User: A phenylalanine on one of the target's strands sits at the centre of this site. The target is a putative pre-16S rRNA nuclease from Holospora, possibly one domain of it, and the binder is a nanobody, numbered sequentially.

Target: MRQSISLENHIASGLSGCCLGIDLGKKFTGISISNPENTLAVPLKTLPTSSYDRLGKKVVEILRDYSVSWIVLGLPLNLDGSWSKGCDLVSKFSEFLAPYPVCFWDERLSTVSARRLLCPGSKNVNAQAAAVILQHALDRLNYLKNMTRNQDV

Starting binder: QVQLQESGGGTVQPGGSLKLSCSAAPEFRLSNYNVGWFRQAPGQEREFVAGILRNGGTTYYADSVKGRFTISRDNAMNAVYLQMNSVKAEDTAVYYCAAGFVILGRDPWDELRYWGQGTQVTVSS

In silico complex, binder last:
């Protein structure tokens, strides 16, 4: 679409404040969090992936406790970019996070498998993977915000 | 699964006005989605008409309808509307409502996964 870059710029300009990153897994769900300036993501915790209703309630408690403004949720697209079964699950889970703004992050855009790099000696692999996903999304948003400022000149 | 329902279609004279509605069951909150209107005339490809984003509610329009059509959202009614003014014969089509997500790095209108069944709009003298 002729408006895709402009659309991303508009989305970026409307997203500010502390962000929660979520890596929804089959058995465990990784949670990460950003600083209010959206420049740095850090791992926060790992939750067991229970029913999406129960998991959603636990995530909403975190969103409230940390005064989170918006969410990045990892999207496990197939390598060819097609919609996977995992994407359907992530989409369904996102409905339990209303009314918080949710943006999805294409996990294929992560150039390094966080799980493979974090597996040896790591106690919190899922939260670390969530932090990688969130960091990449924040880097994209900051890039888009810089493009918006340049276009205003 | 088909949970979106369009209504408000019908016959209208050139230059007239018509308002389409897209609604969903209470458990399918349209406020969680980007919502778009598309149309398809006989023998033609389905084309984008107008869209409204989840985040911030920004609206977008195809060039062919800009200035004549207005999309709006009413979260309390769980509905999205397409106000069609100054209609032309070329606006005759089946109009579809669709809903989807923001995926960073991709066009949001390419990712609309939920579609209604369509409502016919006919512009005729």
């Amino acid at each position: 679409m002729r408006q895709s870059i402009s659309l991303e710029n508009h989305i970026a300009s409307g997203l500010s404040g502390c962000c929660l990153g979520i890596d929804l897994g089959k058995k465990f769900t990784g949670i990460s969090i950003s600083n209010p300036e959206n420049t740095l993501a850090v791992p926060l915790k790992t939750l067991p992936t229970s029913s999406y209703d129960r998991l959603g309630k636990k995530v909403v408690e975190i969103l409230r406790d940390y005064s989170v403004s918006w969410i990045v949720l990892g999207l496990p697209l197939n390598l060819d970019g097609s919609w996977s079964k995992g994407c359907d699950l992530v989409s369904k889970f996102s409905e339990f996070l209303a009314p918080y703004p949710v943006c999805f992050w294409d996990e294929r855009l992560s150039t390094v498998s966080a799980r493979r790099l974090l597996c040896p000696g790591s106690k919190n692999v899922n939260a670390q993977a969530a932090a990688v996903i969130l960091q990449h999304a924040l880097d994209r948003l900051n890039y888009l915000k810089n493009m918006t400022r340049n276009q205003d000149v | 699964q088909v949970q979106l329902q369009e209504s408000g279609g019908g016959t209208v004279q050139p230059g007239g006005s018509l308002k389409l509605s897209c609604s969903a069951a209470p458990e399918f909150r349209l406020s969680n989605y980007n919502v778009g209107w598309f149309r398809q005339a006989p023998g033609q490809e389905r084309e984008f008409v107008a869209g409204i984003l989840r985040n911030g509610g920004t609206t977008y329009y195809a060039d062919s309808v800009k200035g004549r059509f207005t999309i709006s959202r009413d979260n309390a009614m769980n509905a999205v509307y397409l106000q069609m003014n100054s209609v032309k014969a070329e606006d005759t089509a089946v109009y579809y409502c669709a809903a989807g997500f923001v995926i960073l790095g991709r066009d949001p209108w390419d990712e609309l996964r939920y579609w209604g069944q369509g409502t016919q709009v006919t512009v005729s003298s």

Expert: That is the target's F104, which pairs backbone to backbone with the binder's CDR3. All structures and binding effects here are predicted, not measured. Each mutant is compared with the baseline, the best design so far.

User: In CDR3, R113 rests on the target's W83 and forms a salt bridge with its D88. Might R113N be expected to bind more poorly?

Expert: Yes, poorer binding is expected, with no reliable pose. Asparagine probably lacks the reach and charge for those contacts.

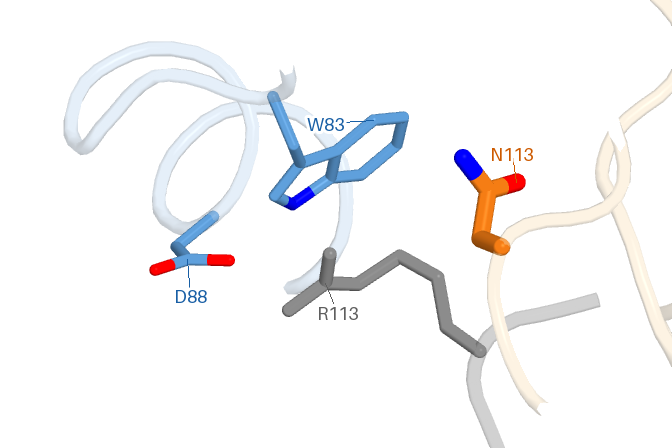
R113N beside target W83 and D88, with the old side chain gray, the new orange and target residues blue. The close-ups each come from a single predicted structure, whose polar contacts are dashed; the text follows the consensus of the predictions, so the two can differ.

User: CDR2's T58 packs against and hydrogen-bonds to target H10. Determine whether binding rises after T58N.

Expert: No, the prediction stays about flat. The pose shifts, N58 keeps the hydrogen bond without the packing, and binder N55 meets target P101. Either polar side chain seems adequate.

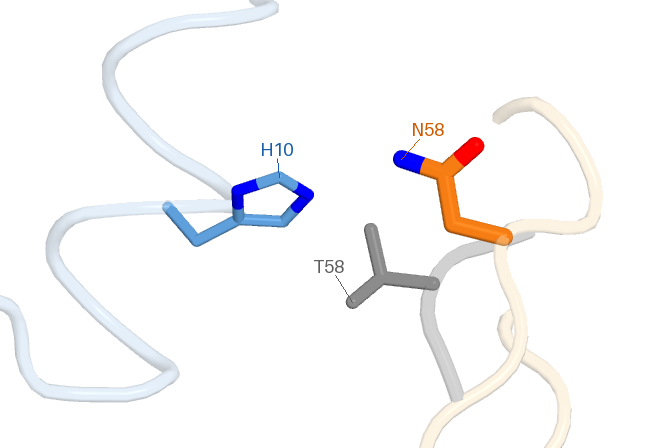
T58N beside target H10.

User: CDR2's N55 grazes target I11, L15 and P101. In CDR3, V102 packs against target C103 and pairs with F104, while D107 touches target S4. Characterise the outcome of N55S, V102W and D107A together.

Expert: Impaired binding is predicted, and no dependable pose emerges. Tryptophan may crowd the paired backbones, but no edit can be singled out.

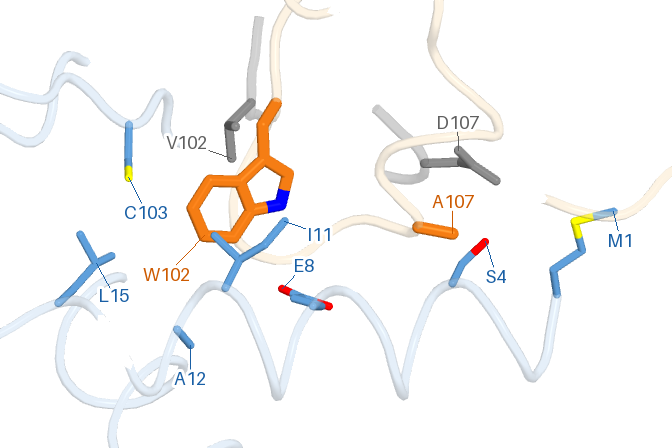
V102W and D107A near target S4, E8 and C103.

User: CDR3's L104 packs against target C103, W105 and A137 and pairs with target F104. If the baseline acquires L104I, which way would binding move?

Expert: Upward, by prediction, so L104I is carried forward. Isoleucine keeps the pairing, C103 and W105, and trades A137 for target R140. Its branching near the backbone may suit a strand-like conformation.

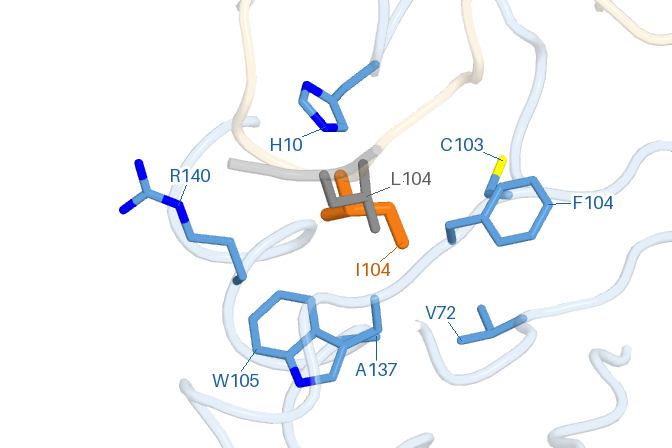
L104I among target C103, F104, W105, A137 and R140.

User: Binder R113 still contacts target W83 and D88. Does R113A compromise binding?

Expert: Yes, it is predicted to, and the pose becomes uncertain. A methyl group presumably replaces neither the long chain nor its charge.

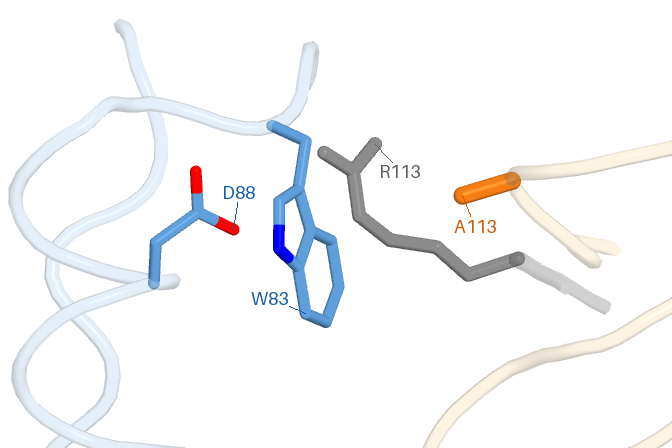
R113A beside target W83 and D88.

User: In CDR3, F101 packs against target W83, S91 and F104, G105 brushes target R140 and L144, and P108 has no stable contact. Might F101S with G105L and P108E bind more poorly?

Expert: Yes, far poorer binding is expected, without a credible pose. Losing the aromatic packing or altering the loop's shape could each explain it.

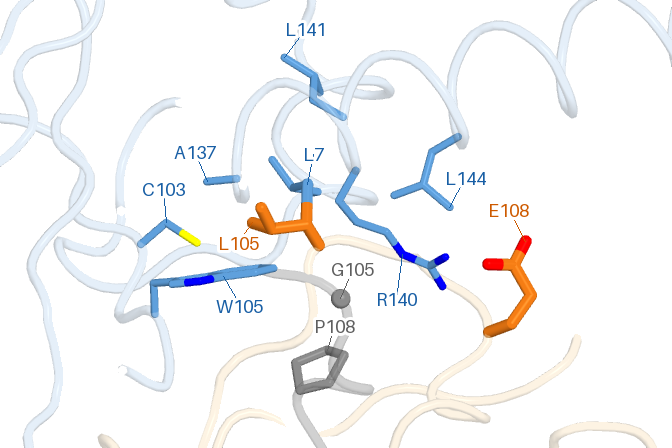
G105L and P108E near target L7, R140 and L144.

User: CDR3's W109 only skims target R2. Determine whether binding rises after W109M.

Expert: No, predicted binding falls steeply, and no pose is trustworthy. So faint a contact doesn't explain that; the tryptophan may support the loop itself.

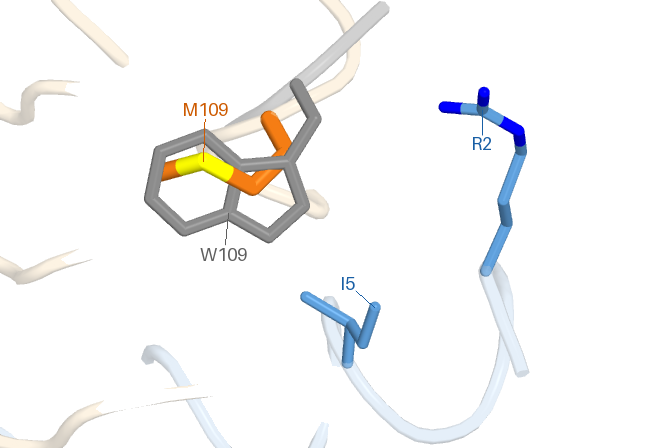
W109M overlaid on the earlier pose, beside target R2 and I5.

User: Binder P108 makes no lasting contact in this baseline. Characterise the outcome of P108Y.

Expert: Severely impaired binding is predicted, with no reliable pose. Contacts don't account for it, but proline's restraint on the backbone might.

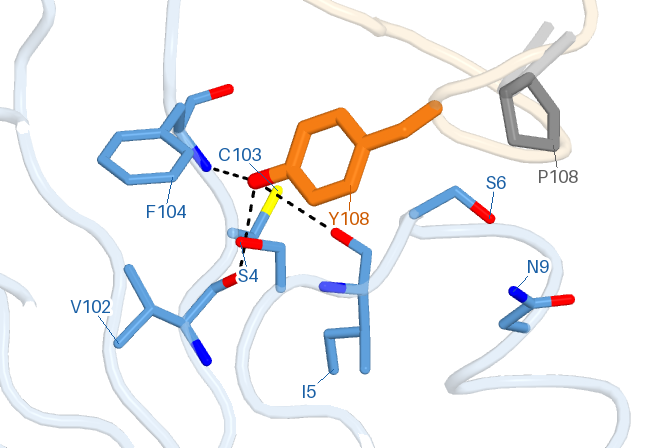
P108Y near target I5, S6 and N9.

User: Suppose that same proline takes the edit P108D. Which way would binding move?

Expert: Sharply downward, most likely, again without a settled pose. A small acid fares like a large aromatic, suggesting that losing proline is the problem.

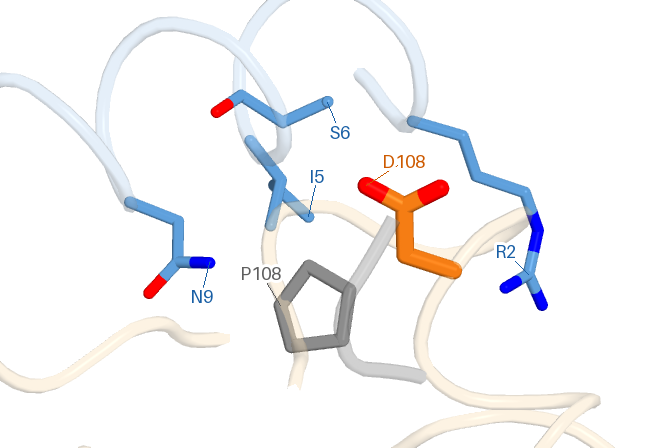
P108D overlaid on the earlier pose, near target R2, I5 and N9.

User: Does W109L, replacing the tryptophan that brushes target R2, compromise binding?

Expert: Yes, heavily in the prediction, leaving no convincing pose. Neither leucine nor methionine substitutes, so the large ring probably matters beyond being hydrophobic.

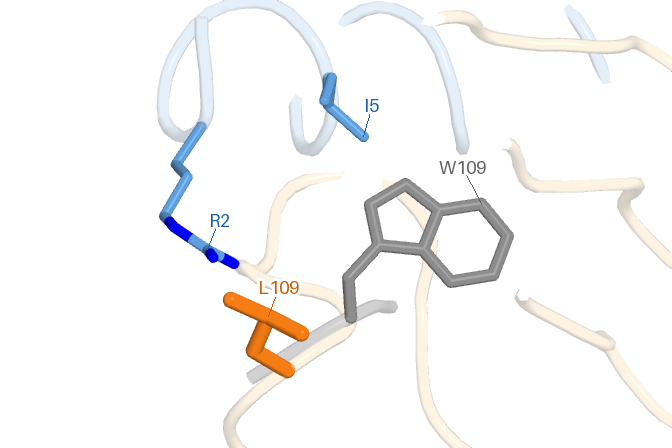
W109L overlaid on the earlier pose, beside target R2 and I5.

User: CDR2's Y60 has no consistent contact at present. Might Y60F bind more poorly?

Expert: No, predicted binding is similar, so the baseline stands. The pose shifts and F60 meets target L7. The hydroxyl appears dispensable.

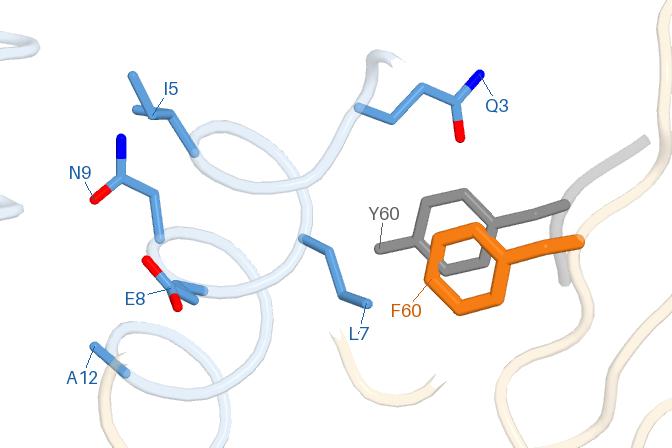
Y60F near target I5 and L7.

User: Determine whether binding rises after R113F, replacing the arginine that contacts target W83 and D88.

Expert: No, it is predicted to fall a long way, with no dependable pose. All three replacements remove the positive charge and the long flexible chain, so either may be needed.

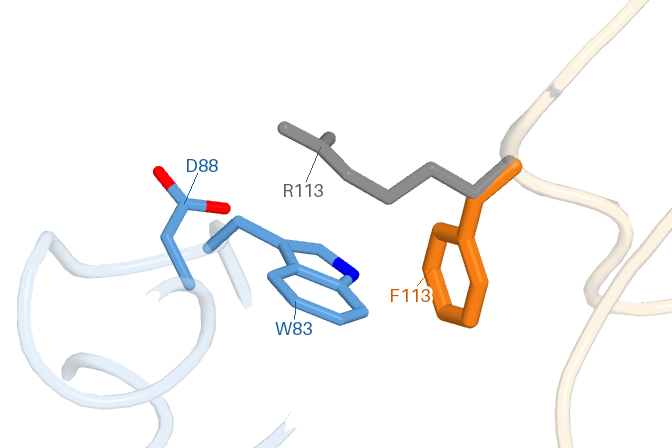
R113F overlaid on the earlier pose, beside target W83 and D88.

User: CDR1's Y33 lightly touches target S91 and E95. Characterise the outcome of Y33R.

Expert: Improved binding is predicted, and Y33R joins the baseline. R33 forms a salt bridge with E95, plausibly a better use of that helix's acid. The pose also shifts, bringing binder R29 onto target A98 and letting binder Y114 hydrogen-bond to S91.

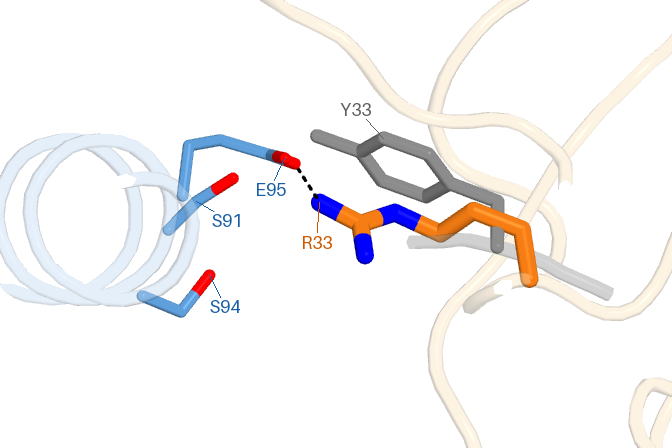
Y33R beside target S91, S94 and E95.

User: Next door, N32 grazes target Y100, P101 and V102. If the baseline acquires N32R, which way would binding move?

Expert: Probably nowhere in the prediction, so it is not kept. R32 hydrogen-bonds to the backbone of target S94 and Y100, bridges to E95 and packs against A98. But the pose shifts, and binder R29, L53 and P108 lose target A98, N9 and I5 respectively, perhaps cancelling the gain.

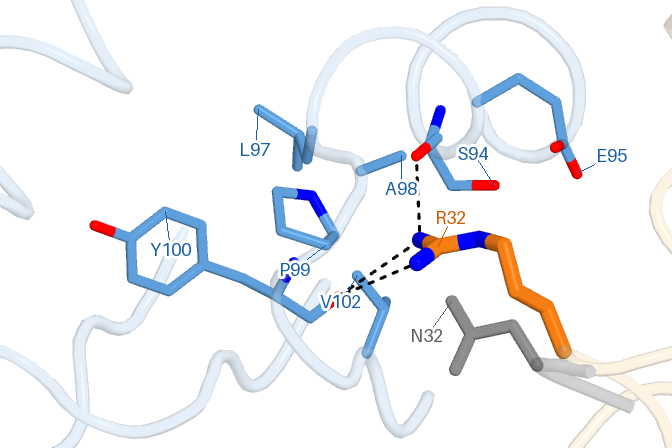
N32R near target S94, E95, A98 and Y100.

User: Binder N32 still grazes that stretch. In CDR2, L53 packs against target N9 and G57 has no regular contact. Does combining N32R, L53Y and G57R compromise binding?

Expert: No, it is a predicted improvement, and all three enter the baseline. Y53 hydrogen-bonds to target E8 and the backbone of I5, and packs along E8, N9 and A12. R32 engages target S94, Y100 and A98, while R57 finds no steady partner. Binder T58 gains target A12, and R29 loses A98. Since N32R alone changes little, tyrosine's fit against the helix is a plausible contributor, though no mutant isolates it.

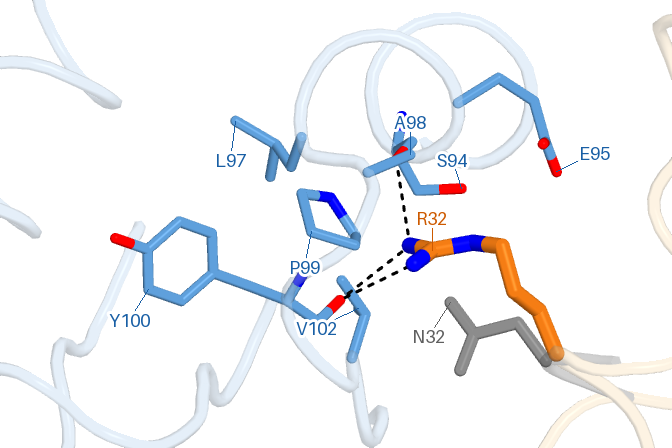
N32R near target S94, A98 and Y100.

User: CDR3's D110 forms a salt bridge with target R2, while E111 and CDR1's R29 have no stable contacts. Might R29T with D110R and E111N bind more poorly?

Expert: Yes, poorer binding is expected. R110 puts a positive charge near R2, T29 and N111 gain no contacts, and binder Y114 loses its bond to target S91. Repulsion is a likely cause, but the edits are not separated.

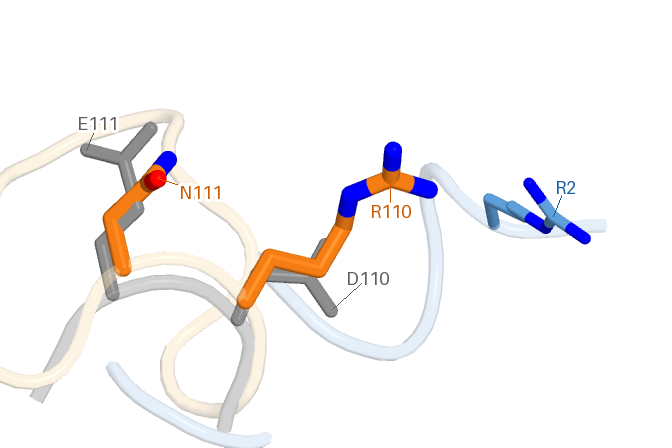
D110R and E111N, with target R2.

User: Which design comes out best, and what does this target want?

Expert: The best carries N32R, Y33R, L53Y, G57R and L104I. It is predicted to bind far better than the start, with moderate confidence in the interface.

Final binder: QVQLQESGGGTVQPGGSLKLSCSAAPEFRLSRRNVGWFRQAPGQEREFVAGIYRNGRTTYYADSVKGRFTISRDNAMNAVYLQMNSVKAEDTAVYYCAAGFVIIGRDPWDELRYWGQGTQVTVSS

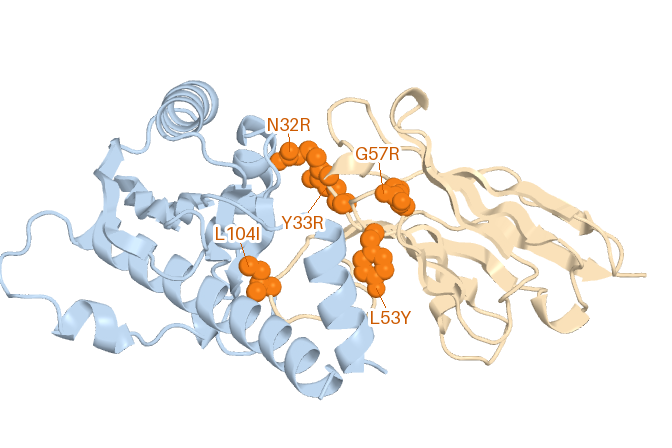
The final complex, with the target pale blue, the binder pale orange and changed side chains as orange spheres.

The predictions favor a hydrophobic CDR3 stretch along the target's strand: aromatic F101 against target W83 and F104, V102 and I104 pairing with F104's backbone, and I103 against target L75. Around it, they favor binder R33 facing target E95 and, with less direct evidence, Y53 along the target's first helix and acidic D110 opposite target R2. Binder positions 58 and 60 tolerate conservative edits.

They disfavor replacing binder R113, although it ends up packing against target W83 without its salt bridge, and probably disfavor positive charge beside target R2. They also favor leaving binder P108 and W109 alone, however sparse their contacts look.